# Substitutions in a minibinder directed at a Sphingopyxis nuclease

Target, a nuclease sequence from Sphingopyxis: MRDSVEAQRSDCSRIVVHDGDTFRCGGMKVRLVAASGPVDAPEFDTSPRCEADRDGWCDQDLAERARNWLDDMLSGGPVQLNCTGSDRYGRALCRASVNGRDAGDALVAEGFAKIEDRWR

Starting minibinder, 64 residues: MNAEEAMAKLAERGLEDNFWEIWLYYNGGMPIDSRFSEEEFEFYSRIVKALDAEDDEELERLLN

Predicted structure:
Amino acid sequence: MRDSVEAQRSDCSRIVVHDGDTFRCGGMKVRLVAASGPVDAPEFDTSPRCEADRDGWCDQDLAERARNWLDDMLSGGPVQLNCTGSDRYGRALCRASVNGRDAGDALVAEGFAKIEDRWR
Amino acid sequence: MNAEEAMAKLAERGLEDNFWEIWLYYNGGMPIDSRFSEEEFEFYSRIVKALDAEDDEELERLLN
Repeated sequence: MRDSVEAQRSDCSRIVVHDGDTFRCGGMKVRLVAASGPVDAPEFDTSPRCEADRDGWCDQDLAERARNWLDDMLSGGPVQLNCTGSDRYGRALCRASVNGRDAGDALVAEGFAKIEDRWR
Repeated sequence: MNAEEAMAKLAERGLEDNFWEIWLYYNGGMPIDSRFSEEEFEFYSRIVKALDAEDDEELERLLN
């Protein structure tokens, strides 16, 4: 493909948002990163972290709202990614922005995500 | 076996797409495709839970 083209649309021609901190950019699975590190979104009730002896941030309604908010934001224009490395699942760790607004920072500011515990 | 090794094993065995579907059930609230047998669902579920808990011994048991 082109070597030095600004690739706004070719970076993420198709986006599928899975939850408040995970989406697919084409075939690439992305873990969303804010300025201070990867973000953690609220857990759906099915999460292993919501079993009785666990301490997840379990809030089905907020998890759905976070996912929907992120989906709306990433649909607002071309998505620009800056990716540096992978998490333990092999998801690409990326800052993502739309129209100059960073998605990770926005989710944290809106209360839809927190910085991952081991970064706090 | 750590998480990176576990994910590599799943990829080597052609199981990664199945794993991600079960991961999305647990972590993304997505419905499960009925094509999974009870044994398959249990296998992937244990992997998802072991990865989340960083239980390297369980990952070794499941993937070795």

The site combined the target's strand residues His18, Asp19, Lys29 and Arg91 with its Thr46 to Arg54 segment, helical Arg67 and a loop bearing Arg88 and Tyr89. The binder met it mainly through helices 2 and 3. All structures and effects on binding were computed, not measured experimentally. Each round altered the parent sequence, meaning the best binder up to that point.

## The Tyr89 loop and neighbouring strands

Round 1 put serine in place of Ala3, isoleucine in place of Val48 and valine in place of Leu51. The predicted grip stayed about the same, and the parent sequence was kept. Ser3 still rested on target Arg88, Val51 preserved a backbone hydrogen bond to it and packing on target Tyr89, and Ile48 added a backbone bond to that tyrosine without evident benefit.

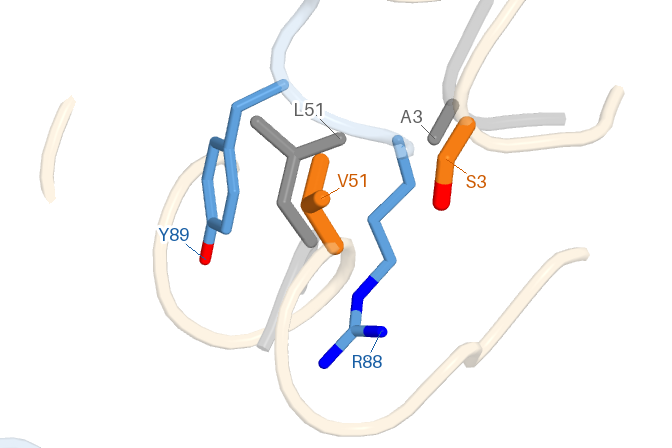
Valine in place of Leu51 and serine in place of Ala3, with old side chains gray, new ones orange and target Arg88 and Tyr89 blue. Each close-up shows one of several predicted models, with close polar atoms joined by dashes; the text goes by what most predictions agree on, which may be fewer bonds.

In round 2, the variant with glutamine in place of Ala3, aspartate in place of Trp20 and tyrosine in place of Leu24 was predicted to bind far less tightly than the parent sequence. It had no reliable pose. Trp20 had lain against target Lys29, Tyr89 and Arg91, a broad surface that aspartate probably could not cover.

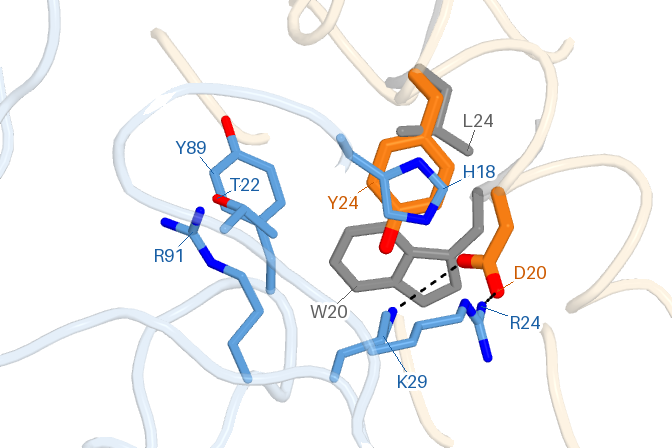
Aspartate in place of Trp20 and tyrosine in place of Leu24, with target His18, Lys29, Tyr89 and Arg91.

With lysine in place of Leu24, isoleucine in place of Gly28 and asparagine in place of Glu54, the round 3 binder greatly underperformed the parent sequence in prediction. Its placement was uncertain. Isoleucine may have crowded the end of helix 2, where the glycine backbone had bonded to target Arg67, and neutral asparagine could not keep the salt bridges to target Arg88 and Arg118.

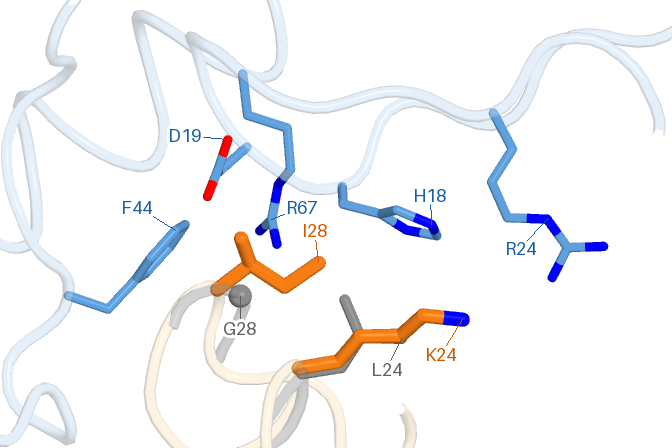
Isoleucine in place of Gly28 and lysine in place of Leu24, overlaid on the parent pose with target His18, Asp19 and Arg67.

## The Thr46 to Arg54 segment and its surroundings

Round 4 introduced methionine in place of Phe19 and glycine in place of Tyr26. The computed verdict was a severely impaired binder, without a dependable pose. Phe19 had touched target Tyr89, while Tyr26 had covered target Pro48 and made backbone bonds to target Thr46 and Ser47. Flexible glycine may have unsettled that arrangement.

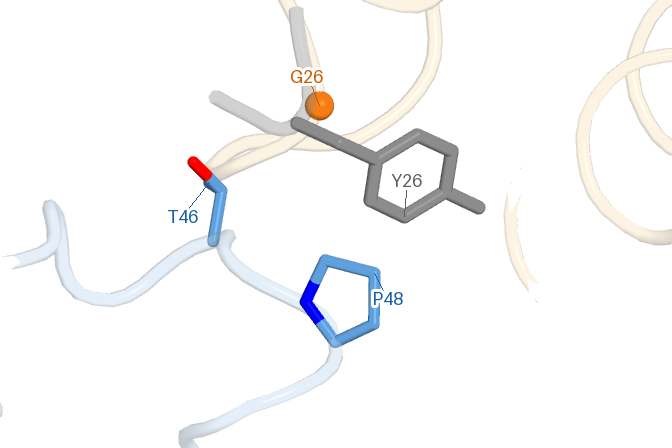
Glycine in place of Tyr26, overlaid on the parent pose with target Thr46 and Pro48.

Round 5 put tyrosine in place of Met7 and glutamate in place of Gly28, and the predicted grip loosened sharply. No trustworthy complex emerged. A ring may have fitted poorly where methionine had met target Tyr89, or glutamate may have been repelled by target Asp19.

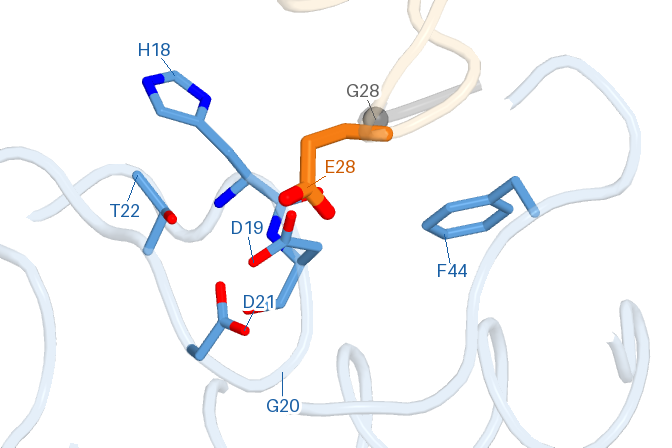
Glutamate in place of Gly28, overlaid on the parent pose with target His18, Asp19 and Phe44.

The round 6 variant, with glutamate in place of Leu24, leucine in place of Asp52 and lysine in place of Glu54, was expected to bind much less tightly than the parent sequence. Its pose was unresolved. Asp52 had formed salt bridges from helix 3 to target Arg49 and Arg54, which leucine could not reproduce, and Lys54 put positive charge where an acid had paired with arginines.

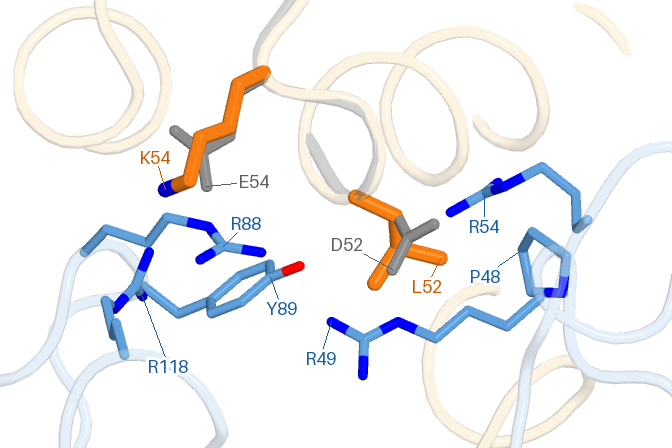
Leucine in place of Asp52 and lysine in place of Glu54, overlaid on the parent pose with target Arg49, Arg54, Arg88 and Arg118.

With arginine in place of Glu4, serine in place of Leu51 and glycine in place of Asp52, the round 7 binder was predicted to fall far below the parent sequence. It could not be placed reliably. Loss of the Asp52 salt bridges and of leucine packing against target Tyr89 were both plausible causes.

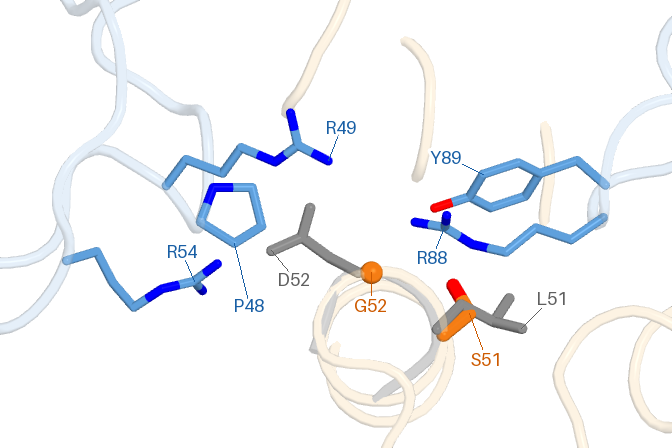
Glycine in place of Asp52 and serine in place of Leu51, overlaid on the parent pose with target Arg49, Arg54 and Tyr89.

Round 8 combined methionine in place of Tyr26, arginine in place of Met30 and aspartate in place of Glu54. The modelled verdict was an impaired binder of uncertain pose. Methionine removed the ring that had rested on target Pro48, and the new loop arginine may have been repelled by target Arg67, which Met30 had grazed.

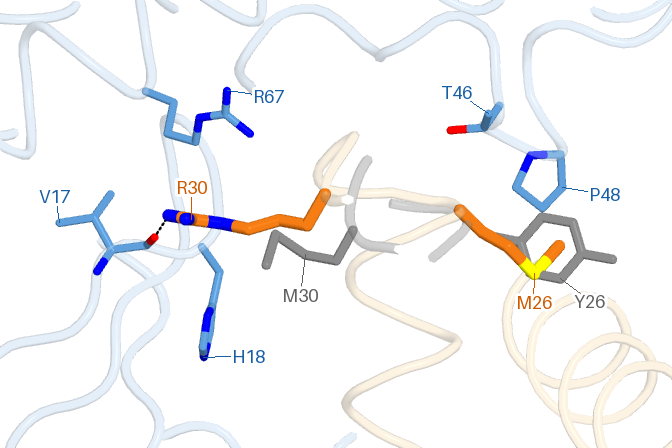
Methionine in place of Tyr26 and arginine in place of Met30, with target Thr46, Pro48 and Arg67.

Round 9 put glutamine in place of Ala3 and threonine in place of Asn27, loosening the predicted grip. Ala3 had touched target Arg88, and Asn27 had only brushed the target around Ser47 and Pro48. With no reliable new pose, the contacts did not explain the decline.

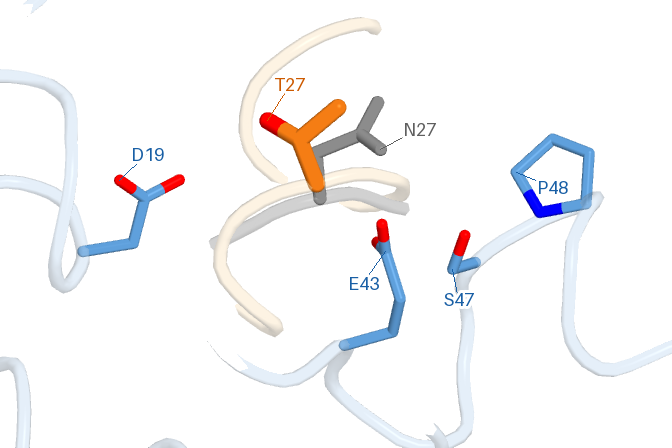
Threonine in place of Asn27, with target Asp19, Glu43, Ser47 and Pro48.

In round 10, the variant with phenylalanine in place of Asn27 and serine in place of Arg35 was predicted to bind far less tightly than the parent sequence. Its pose was undetermined and the cause unclear, since Asn27 had made only marginal contacts and loop residue Arg35 no persistent ones.

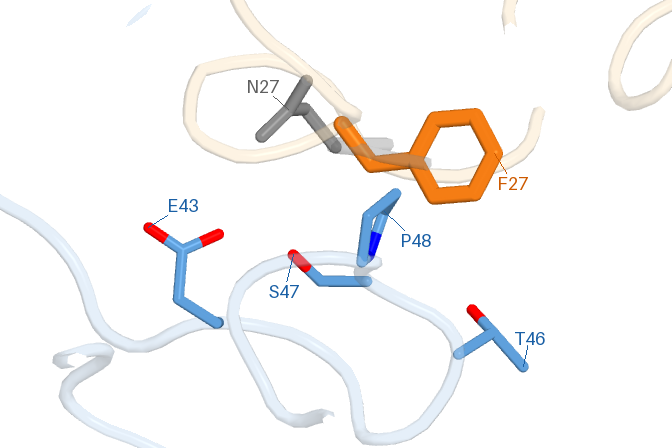
Phenylalanine in place of Asn27, with target Glu43, Thr46, Ser47 and Pro48.

With alanine in place of Glu4, leucine in place of Ala6 and aspartate in place of Gly28, the round 11 binder trailed far behind the parent sequence in computed binding. It lacked a credible pose. The helix 1 positions had made little or no contact, so a new carboxylate near target Asp19 seemed the likelier cause.

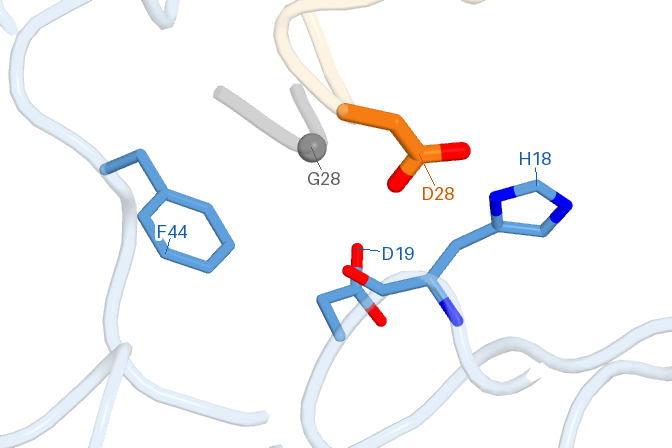
Aspartate in place of Gly28, with target His18, Asp19 and Phe44.

Round 12 introduced glutamate in place of Trp20 and valine in place of Lys49. The predicted verdict was an impaired binder with no well-defined pose. Losing the broad indole contact may have mattered, as may losing the lysine, which had lain on target Pro48 and formed a salt bridge with target Glu51.

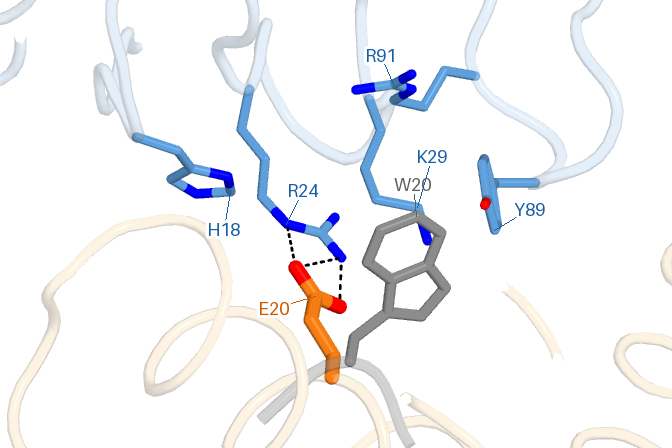
Glutamate in place of Trp20, with target Lys29, Tyr89 and Arg91.

Round 13 put glutamate in place of Ala3 and valine in place of Asp52, and the modelled grip weakened greatly. The new contacts were uncertain, but nonpolar valine probably left target Arg49 and Arg54 without their acidic partner.

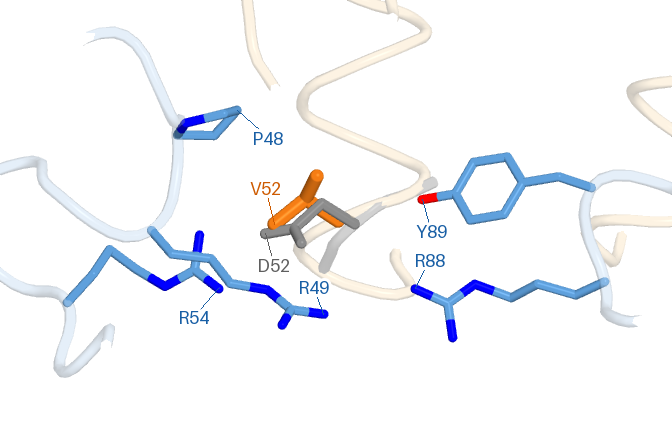
Valine in place of Asp52, overlaid on the parent pose with target Pro48, Arg49 and Arg54.

## The His18 strand and the end of binder helix 2

The round 14 variant, with serine in place of Gly28 and phenylalanine in place of Lys49, was predicted to bind more tightly than the parent sequence, and replaced it. Where glycine had offered a backbone bond to target Arg67, serine nestled against target His18 and Asp19 and hydrogen-bonded to the latter, as suits a small hydroxyl donor. Phe49 stayed on target Pro48 and exchanged the salt bridge with target Glu51 for packing. Neighbouring contacts also shifted, and neither substitution could be credited alone.

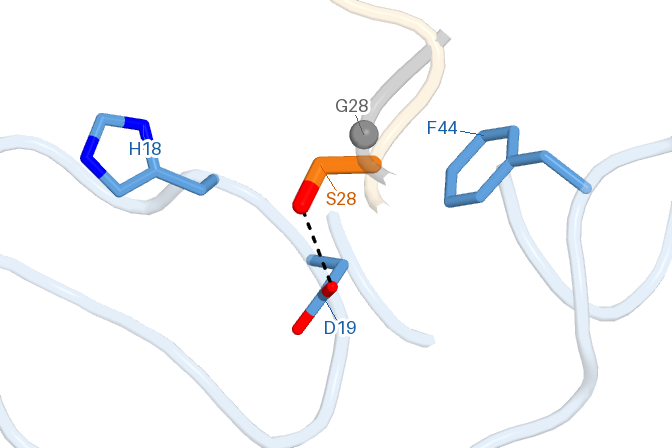
Serine in place of Gly28, with target His18, Asp19 and Phe44.

With aspartate in place of Leu24, phenylalanine in place of Asn27 and alanine in place of Glu57, the round 15 binder outperformed the parent sequence in prediction, and all three substitutions were carried forward. Leucine had simply leaned on target His18, whereas aspartate hydrogen-bonded to it and formed a salt bridge with target Lys29. Phe27 turned glancing contacts into packing on target Ser47, Pro48 and Arg49, while position 57 stayed off the interface. Given round 10, the value of Phe27 may have depended on the accompanying residues, or been masked there by Ser35.

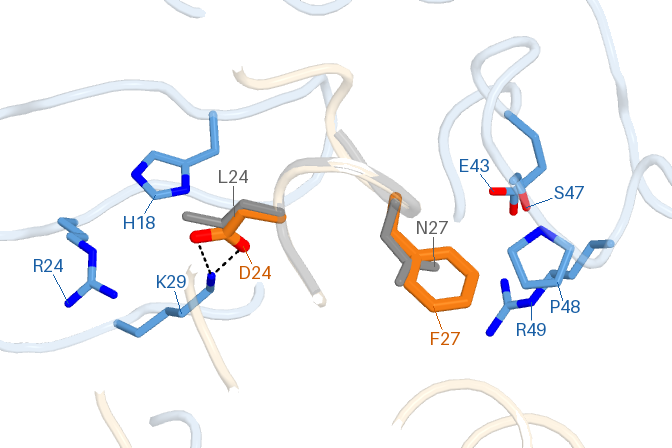
Phenylalanine in place of Asn27 and aspartate in place of Leu24, with target His18, Lys29, Ser47, Pro48 and Arg49.

Round 16 introduced glutamine in place of Leu15 and alanine in place of Gly29. The computed verdict was a severely impaired binder that could not be confidently positioned. Leu15 had made no lasting contact and Gly29 had only skimmed target Phe44, Thr46 and Arg67, so the cause may have lain in the binder's own fold.

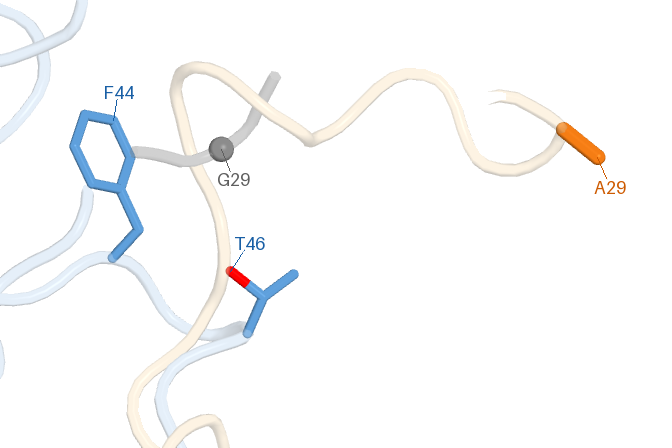
Alanine in place of Gly29, overlaid on the parent pose with target Phe44 and Thr46.

## The target arginines facing binder helix 3

Round 17 put isoleucine in place of Met7, glutamine in place of Asp52 and asparagine in place of Glu54. The predicted grip loosened greatly, leaving no reliable pose. Met7 had rested on target Tyr89, and Glu54 by now hardly reached target Arg88. The loss of charge opposite target Arg49 and Arg54 seemed the likeliest cause.

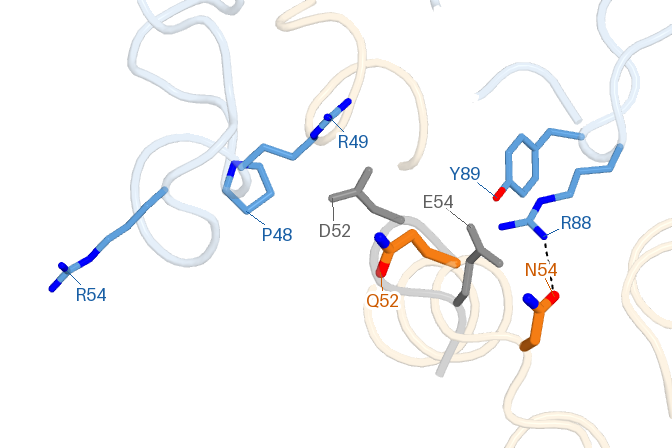
Glutamine in place of Asp52 and asparagine in place of Glu54, with target Arg49, Arg54 and Arg88.

The round 18 variant, with asparagine in place of Phe27, glycine in place of Ser28 and leucine in place of Asp52, was expected to bind far less tightly than the parent sequence. The two reversions left only faint contacts, giving up the ring packing and the hydrogen bond to target Asp19. Leu52 touched target Pro48 but formed no salt bridges. Any of these losses could have contributed.

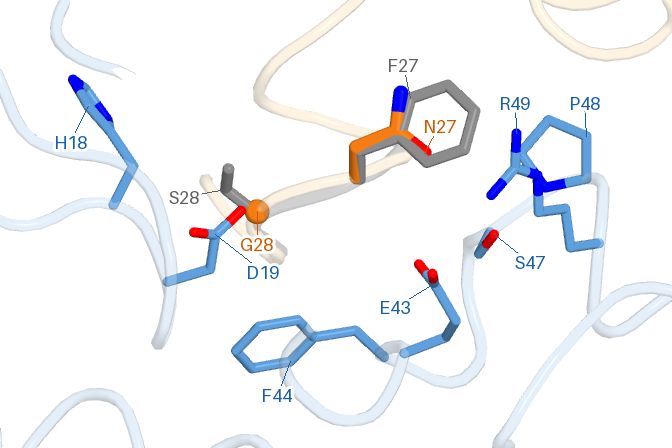
Asparagine in place of Phe27 and glycine in place of Ser28, with target His18, Asp19, Ser47, Pro48 and Arg49.

With tyrosine in place of Glu4 and tryptophan in place of Asp52, the round 19 binder was predicted to perform far below the parent sequence. Tyr4 scarcely met target Arg88, on which glutamate had packed. Trp52 lay against target Pro48 and Arg49, but the salt bridges vanished, the pose shifted and binder Phe27 lost contact with that arginine. Bulk apparently did not compensate for charge.

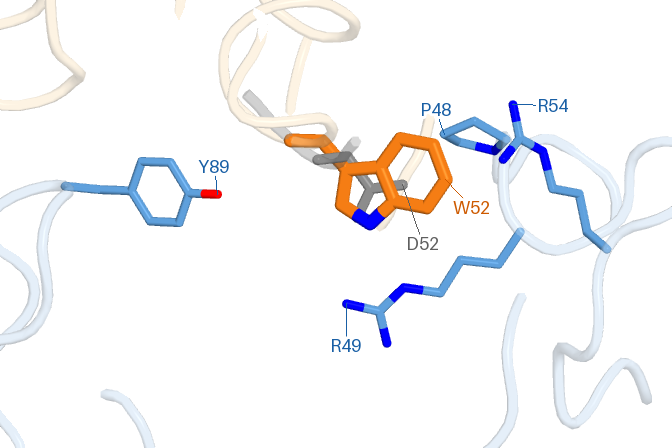
Tryptophan in place of Asp52, with target Pro48, Arg49, Arg54 and Tyr89.

## The whole interface

The best design came from round 15. It carried Asp24, Phe27, Ser28, Phe49 and Ala57, had a confidently modelled interface and was predicted to bind far better than the starting sequence.

Final minibinder: MNAEEAMAKLAERGLEDNFWEIWDYYFSGMPIDSRFSEEEFEFYSRIVFALDAEDDAELERLLN

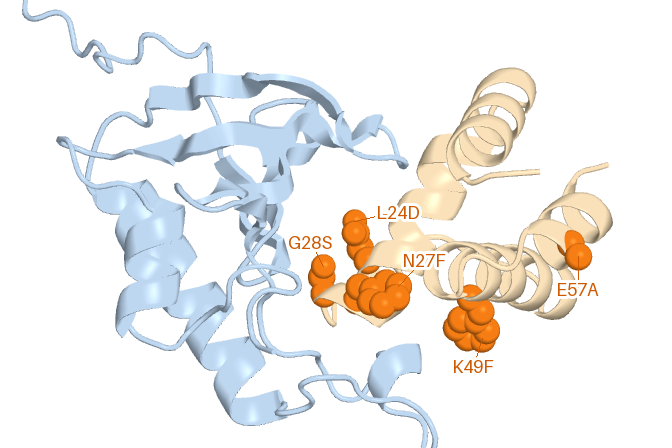
The final complex, with the target pale blue, the binder pale orange and side chains that differ from the start shown as orange spheres.

Because no substitution was tested alone, the preferences at each position remained inferences. The predictions most consistently favored aspartate at binder position 52, facing target Arg49 and Arg54, as every variant lacking it fared far worse. Along helix 2 they favored tryptophan at 20 across target Lys29, Tyr89 and Arg91, aspartate at 24 beside target His18 and Lys29, aromatic rings at 26 and 27 around target Pro48, and a small hydrogen-bond donor at 28 beside target Asp19. Backbone bonds from binder Tyr25 and Tyr26 to target Thr46 supported these, as did nonpolar packing of binder Met7 and Leu51 on target Tyr89 and of binder Phe49 on target Pro48. The predictions disfavored binders with a neutral residue at 52, an acid at 20, an acidic or bulky branched residue at 28, or no ring at 26, and they argued for caution with Leu15 and Gly29 despite their scant contact with the target.